Client: The site on this putative cache sensor protein from Rhodospirillales mixes greasy leucines and phenylalanines with lysines and asparagines, largely on loops. How does a binder cover the grease while accommodating the polar groups?

The target is: MKYLKLITIAFSLFSFISTGWAEDRGTREEAKQLALEAASFLSKMGEEKAFSEFQNPEGIFRKKDLYVFVQDFKCNFFAHGLNPKLVGKNIWNLKNPNGRFACQDIVHATQKDGQAWTDYIFQDPHTGKLAEKTTFSIEVGHYIVMVGVYK

My starting 71-residue minibinder is: SKRKEFEEAMFKIWVLFMNEKSTEEQRKKAVKKAKKAAKKAGVSKKEIKEQAQSTIKMFPEAKELFKELLQ

Computed backbone of the complex, before any changes:
Amino acid sequence: MKYLKLITIAFSLFSFISTGWAEDRGTREEAKQLALEAASFLSKMGEEKAFSEFQNPEGIFRKKDLYVFVQDFKCNFFAHGLNPKLVGKNIWNLKNPNGRFACQDIVHATQKDGQAWTDYIFQDPHTGKLAEKTTFSIEVGHYIVMVGVYK
Amino acid sequence: SKRKEFEEAMFKIWVLFMNEKSTEEQRKKAVKKAKKAAKKAGVSKKEIKEQAQSTIKMFPEAKELFKELLQ
Repeated sequence: MKYLKLITIAFSLFSFISTGWAEDRGTREEAKQLALEAASFLSKMGEEKAFSEFQNPEGIFRKKDLYVFVQDFKCNFFAHGLNPKLVGKNIWNLKNPNGRFACQDIVHATQKDGQAWTDYIFQDPHTGKLAEKTTFSIEVGHYIVMVGVYK
Repeated sequence: SKRKEFEEAMFKIWVLFMNEKSTEEQRKKAVKKAKKAAKKAGVSKKEIKEQAQSTIKMFPEAKELFKELLQ
């Protein structure tokens, strides 16, 4: 950027209220669009290619802080863009700090309309701290394709 | 609430085993925090063990860390 020096000088106001330091965070709309693109990719390209691409850290489904994860309707993981070692694990009975079973909520909400937004607490990869997250989910065959945003 | 602090501390342990970049030092610190939160909330060792089962089932290597929590 030709005005990087200007961004630095603009911080003379007081604290860093300038957008010169931007967190690379996806929006709610970007998360929904990425989930829809991932769902289309899974439908067209099949499980092997889609799940591999979702888990590619430099792949087309890694945008800003957004990542794709995939479960079935029993909360078994099939892909996870940040933590591939979750594949094969089941979180049906994992209690969320909000007092609910977040994956059960996702399953039930997604079964209702084929897609949903679900709120729960998860680790924010930027801060390392627990934060509120909202996740868009969409049914694709026997799978649920998901992308969340942190609040 | 003291109960919510306990639930968050237990979930943080699960998150640390999920996270490829977490260190043993971070895991041990999370156990110390969960121990304090359990004491403040009056949570029994029996309940801690029952809640830990989901994490141990997913990450068997967590079993030793939860033994430390129960001490």

Consultant: Its first and third helices face that site. Every structure and binding effect here comes from computation rather than measurement. Each mutant is built on, and compared with, the best design so far, the incumbent.

Client: Does the V15→R/R27→I mutant bind more tightly than the starting design?

Consultant: No, far less tightly, by prediction. Binder V15 rests against target Q123, while binder R27 has no stable contact. The mutant has no reliable pose, so the cause is unclear.

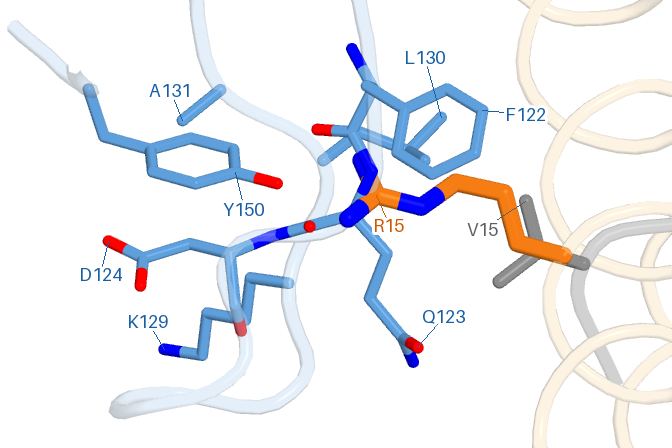
V15→R overlaid on the earlier pose near target F122, Q123 and L130, with the old side chain gray, the new orange and the target blue. The close-ups each come from a single predicted structure, whose polar contacts are dashed; some don't hold up in repeat predictions, and the text doesn't count them.

Client: Tell me whether E7→Y/V15→L affects binding.

Consultant: It seems to: predicted binding improves, making this the incumbent. In the first helix, position 7 trades a salt bridge to target K95 for contact with G99, keeping P97. Binder L15 still meets target Q123. A ring may suit that proline-glycine loop, though either mutation could be responsible.

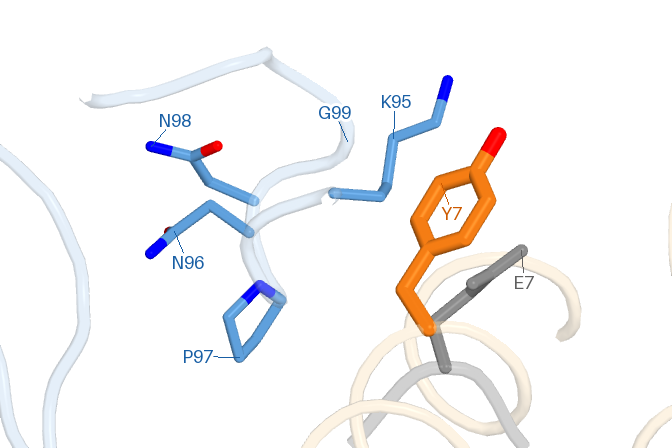
E7→Y beside target K95, P97 and G99.

Client: Will K4→Q/K21→R let the binder engage more strongly?

Consultant: No, about as strongly in the model, so the incumbent stays. Either side chain at position 4 only grazes target P97 and I121, and loop position 21 makes no lasting contact.

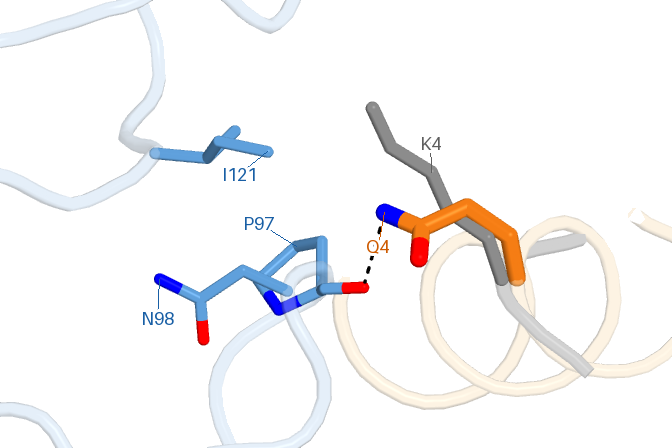
K4→Q near target P97, N98 and I121.

Client: Tell me plainly whether F11→T/L15→I helps or harms.

Consultant: It harms predicted binding. Binder F11 nestles among target L94, P97, F122 and L130, whereas threonine reaches only P97 and L130. Binder I15 adds target F122, apparently too little to replace the ring.

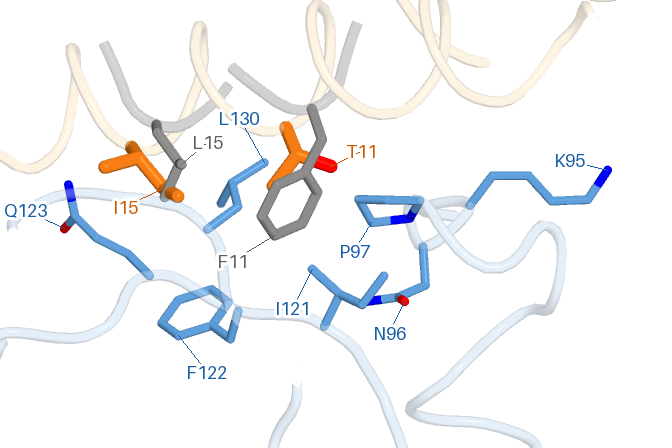
F11→T/L15→I with target P97, F122, Q123 and L130.

Client: Is F11→D/K12→Y/N19→M/M58→H harmful or helpful to the complex?

Consultant: Very harmful, as modelled, with no dependable pose. In the incumbent, K12 touches target L130, M58 touches target K89 and I91, and N19 has no steady partner. Putting a charge in binder F11's hydrophobic seat is a plausible cause, but isn't isolated.

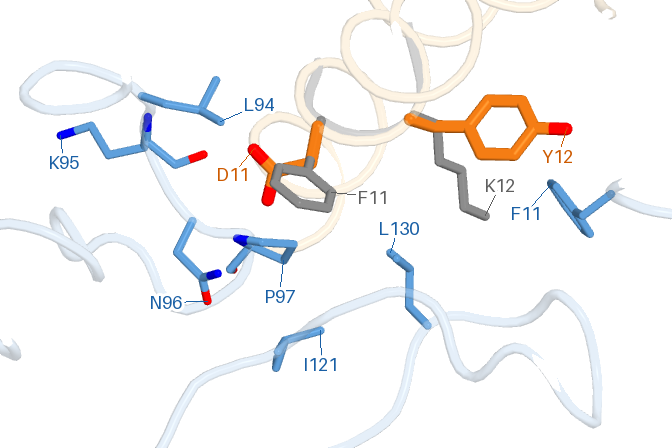
F11→D/K12→Y overlaid on the earlier pose near target L94, P97 and L130.

Client: Does Y7→W/L15→A/M18→F/E20→Y bind more tightly than the incumbent?

Consultant: No, predicted binding is far weaker. The mutations alter side chains touching target P97, G99, Q123 and L86, and remove the acid paired with target K85. Without a credible pose, I can't apportion blame.

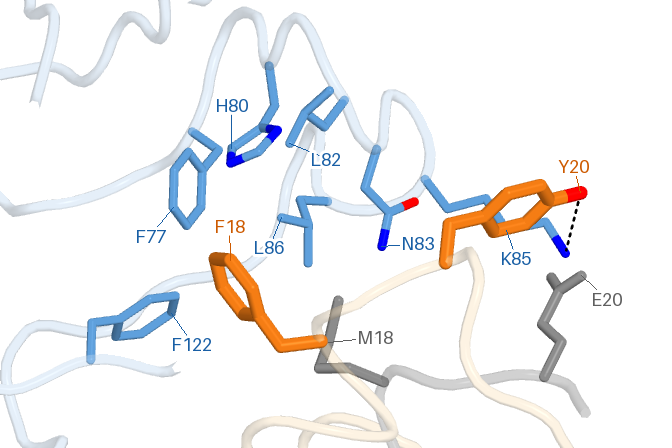
M18→F/E20→Y near target N83, K85, L86 and F122.

Client: Tell me whether E8→R/K12→R/L15→A/F59→V changes binding.

Consultant: It seems to: computed binding weakens sharply. Position 8 keeps target P97 and L130, but binder R12 loses target L130, A15 scarcely reaches target Q123, and V59 lets go of target K89. Thinner packing probably contributes.

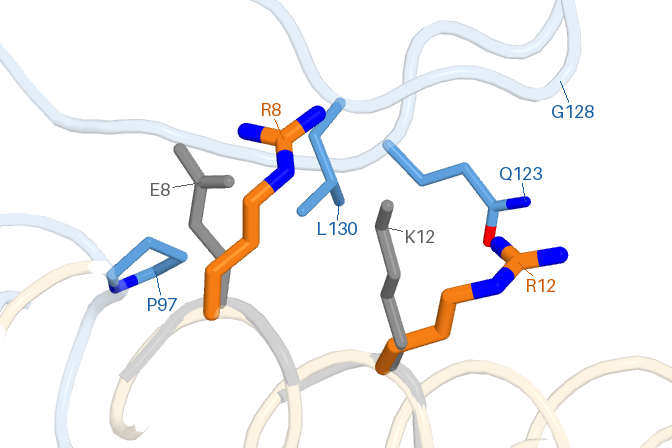
E8→R/K12→R with target P97, Q123, G128 and L130.

Client: Will Y7→K/N19→Y strengthen the engagement?

Consultant: No, it is expected to be much weaker. Tyrosine 7 covers target P97 and G99, while lysine merely brushes P97. Binder Y19 gains only glancing contact with target N83 and Q123. The pose also shifts, separating binder W14 from target L86.

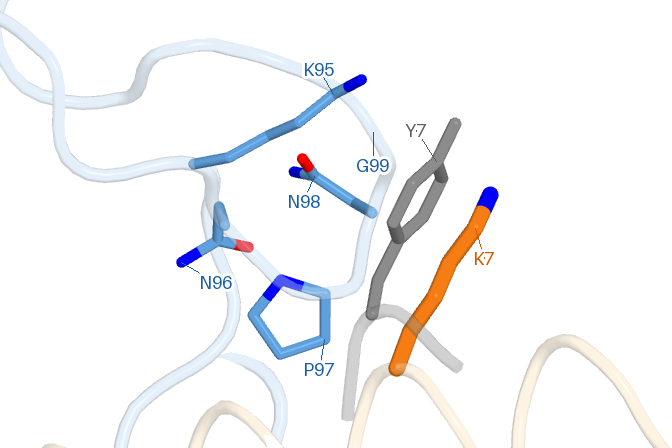
Y7→K beside target K95, P97 and G99.

Client: Plainly, does E8→Y/F11→M help or harm?

Consultant: It harms predicted binding badly. Binder Y8 adds target I121, but M11 loses the phenylalanine's contact with target L94. Threonine there loses it too, suggesting that the ring's reach and shape matter beyond mere greasiness.

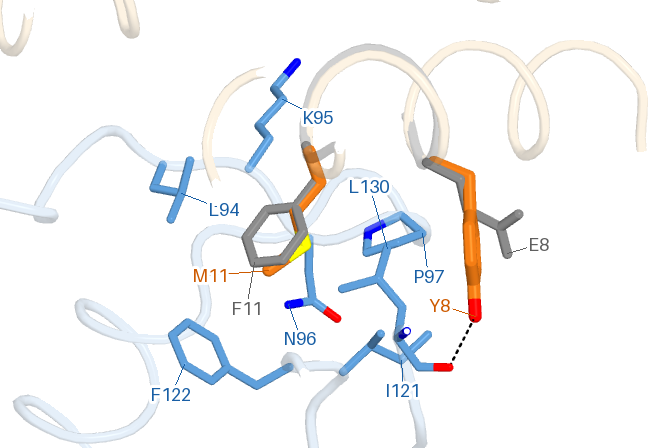
E8→Y/F11→M among target L94, P97, I121 and F122.

Client: Is E20→K/S54→A harmful or helpful?

Consultant: Neither; the prediction is roughly neutral, and the incumbent stands. Loop position 20 loses its salt bridge to target K85, and third-helix position 54 its hydrogen bond to target N93's backbone. Both still touch those partners, so neither bond looks essential.

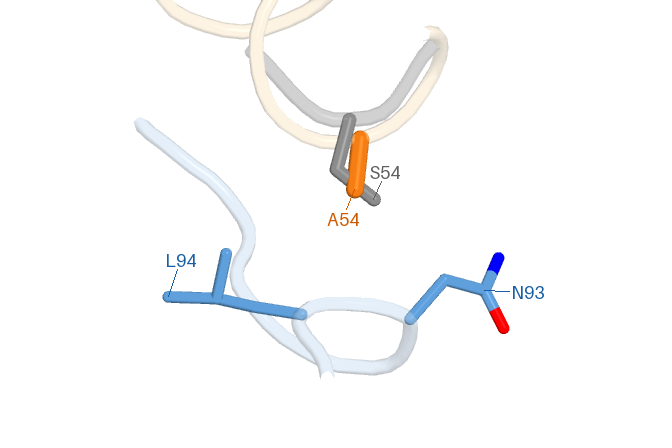
S54→A beside target N93 and L94.

Client: Does the E20→D/S54→R mutant bind more tightly?

Consultant: No, far less tightly in the model, although both those bonds survive. Binder R54 leaves target L94 for F101 and sits near target K95, where repulsion between positive charges may be costly.

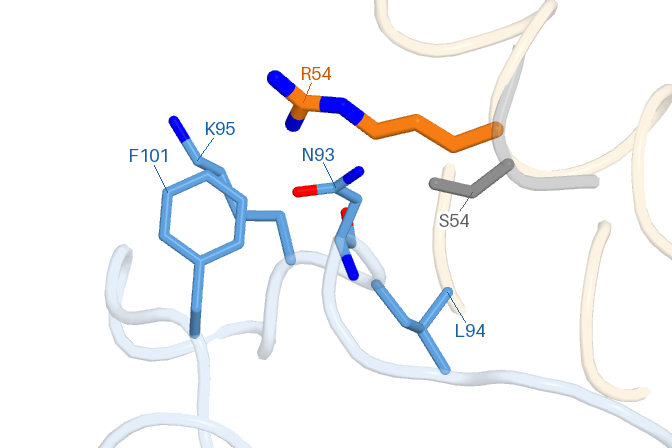
S54→R with target N93, L94, K95 and F101.

Client: Tell me whether F11→R/M58→W affects binding.

Consultant: It seems to: predicted binding falls steeply, and no trustworthy pose emerges. Arginine brings charge to binder F11's nonpolar patch, and tryptophan might crowd target K89 and I91 where methionine fits. Both explanations are conjecture.

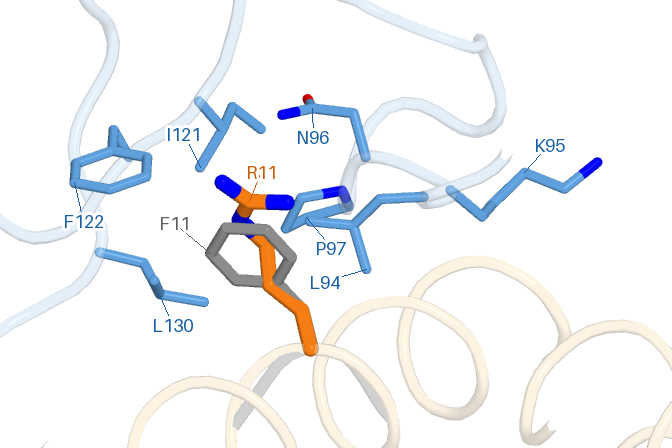
F11→R overlaid on the earlier pose near target L94, P97, F122 and L130.

Client: Will E8→T/W14→F/S54→F/M58→E give a stronger hold?

Consultant: No, a weaker one is predicted. Binder T8 withdraws from target P97 and L130. Position 14 keeps target L94 but loses L86 and F122, and binder E58 loses target I91 while gaining a backbone hydrogen bond to K89. Binder F54 spreads onto target N90 and I91, apparently without compensating.

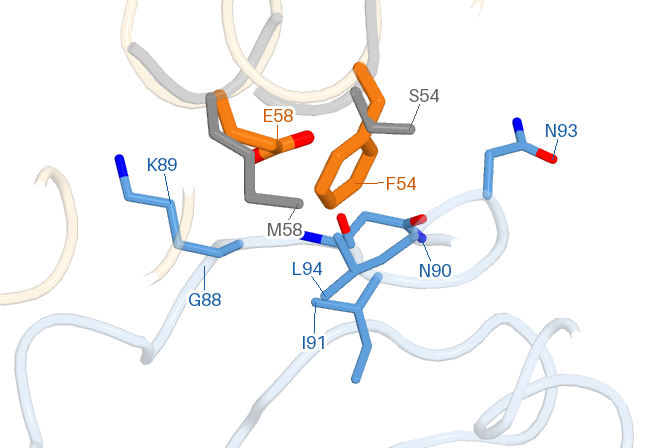
S54→F/M58→E near target K89, N90, I91 and L94.

Client: Tell me plainly whether E8→K/Q51→R helps or harms.

Consultant: It helps, by prediction, and becomes the incumbent. In the third helix, Q51 leans on target K95. Arginine keeps that contact, reaches target F101 and hydrogen-bonds to the backbone of target N93. Binder K8 retains target L130 but drops P97. The arginine's long reach is the likelier explanation, though the mutations arrive together.

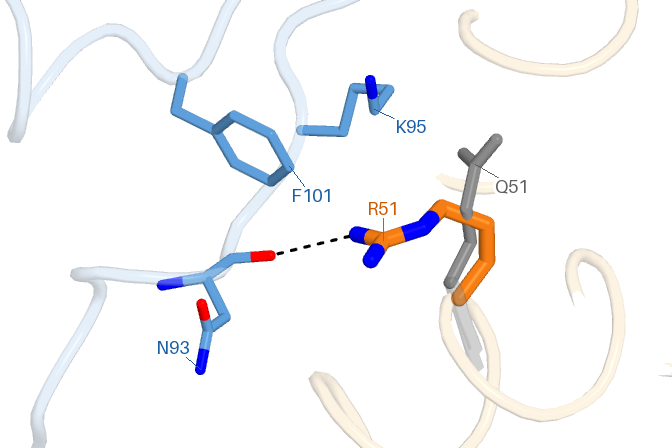
Q51→R with target N93, K95 and F101.

Client: Is K4→E/W14→F/S54→A/T55→I harmful or helpful?

Consultant: Helpful, as computed, and all four carry forward. Binder F14 this time keeps all of tryptophan's partners, target L86, L94 and F122, and binder M18 gains target F122. Position 4 loosens from target N98, position 54 stays against target N93, and position 55 now skims target L94. The smaller ring may let its neighbours settle, but the contacts don't single out a cause.

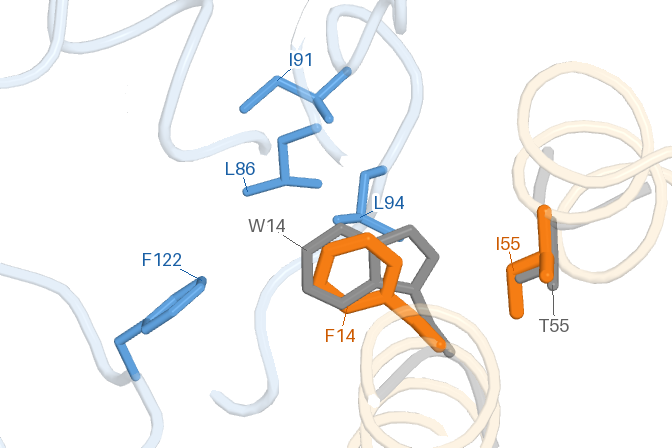
W14→F/T55→I among target L86, I91, L94 and F122.

Client: Does E4→K/L15→T/E20→L/R51→H bind more tightly than this new incumbent?

Consultant: No, far less tightly, according to the model. Binder H51 loses all the arginine's contacts, and binder Y7 comes off target K95, P97 and G99. Position 4 remains marginal. A hydrogen bond from binder T15 to target Q123, and binder L20's packing against target N83 and K85, apparently fall short of those losses.

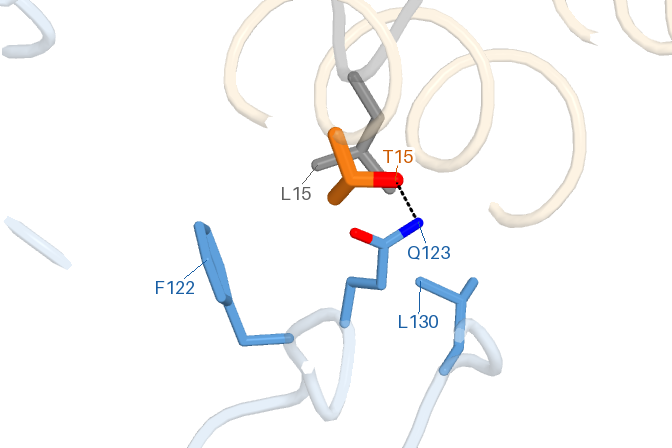
L15→T beside target F122, Q123 and L130.

Client: Tell me whether Y7→F/F14→S/E47→K/M58→E makes a difference.

Consultant: It seems to: modelled binding weakens greatly, leaving no convincing pose. Position 7 loses its hydroxyl, and position 47 turns positive near target K95. I suspect more the loss of binder F14's ring and of binder M58, which by now spans target K89, N90, I91 and L94.

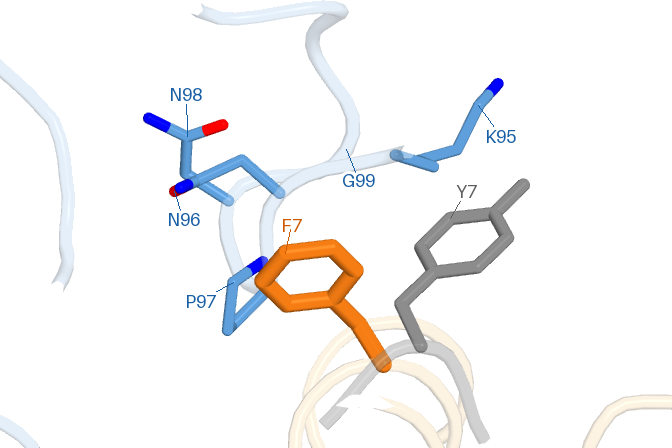
Y7→F overlaid on the earlier pose near target K95, P97 and G99.

Client: Will E4→R/F14→Y/E20→M/R51→K let it engage more strongly?

Consultant: No, far less strongly is the prediction, and the pose is too uncertain to read. Binder E4 and E20 are peripheral in the incumbent. Tyrosine may push a hydroxyl among target L86, L94 and F122, and lysine may not reproduce arginine's bond to target N93.

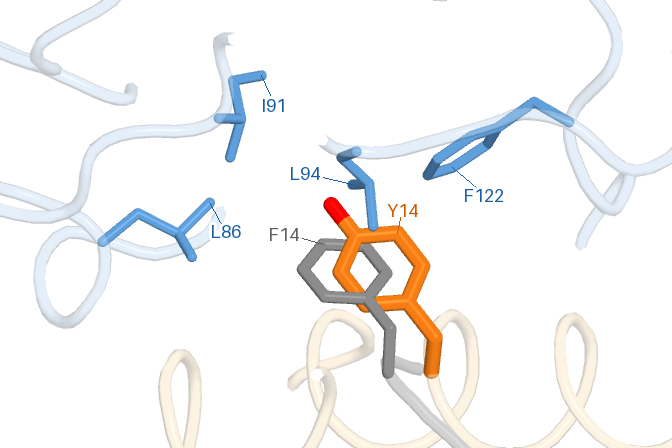
F14→Y near target L86, I91, L94 and F122.

Client: Which design comes out best?

Consultant: The one carrying K4→E/E7→Y/E8→K/W14→F/V15→L/Q51→R/S54→A/T55→I, predicted to bind far better than the start, with a confidently modelled interface.

Its sequence is: SKREEFYKAMFKIFLLFMNEKSTEEQRKKAVKKAKKAAKKAGVSKKEIKERAQAIIKMFPEAKELFKELLQ

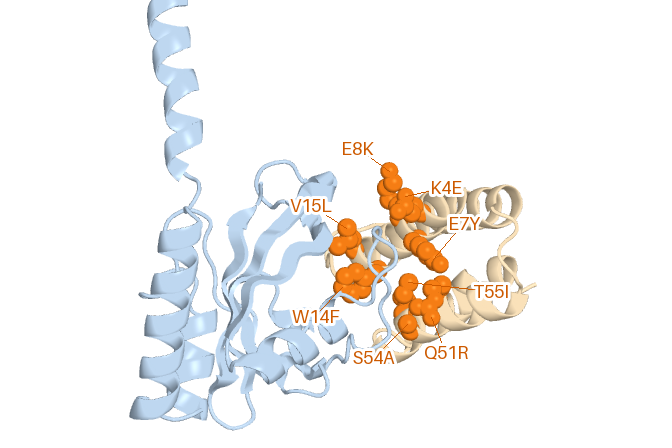
The final complex, with the target pale blue, the binder pale orange and side chains that differ from the start as orange spheres.

Client: So what does this target want from a binder?

Consultant: The predictions favor a hydrophobic centre, with binder F11 and F14 covering target L94 and F122, and binder M18 against target L86. Around it they favor tyrosine at 7 over target P97 and G99, leucine at 15 beside target Q123, methionine at 58 along target K89 and I91, and arginine at 51 reaching target N93's backbone. Position 54 does well with serine or alanine, while 4 and 21 appear tolerant.

Mutations always come in groups here, so individual preferences are inferences. Still, the predictions argue against replacing binder F11, adding polarity at 14, shrinking 15 to alanine, putting an acid at 58, or placing arginine at 54 beside target K95. Preserving the nonpolar packing appears to matter more than keeping salt bridges to the target's lysines.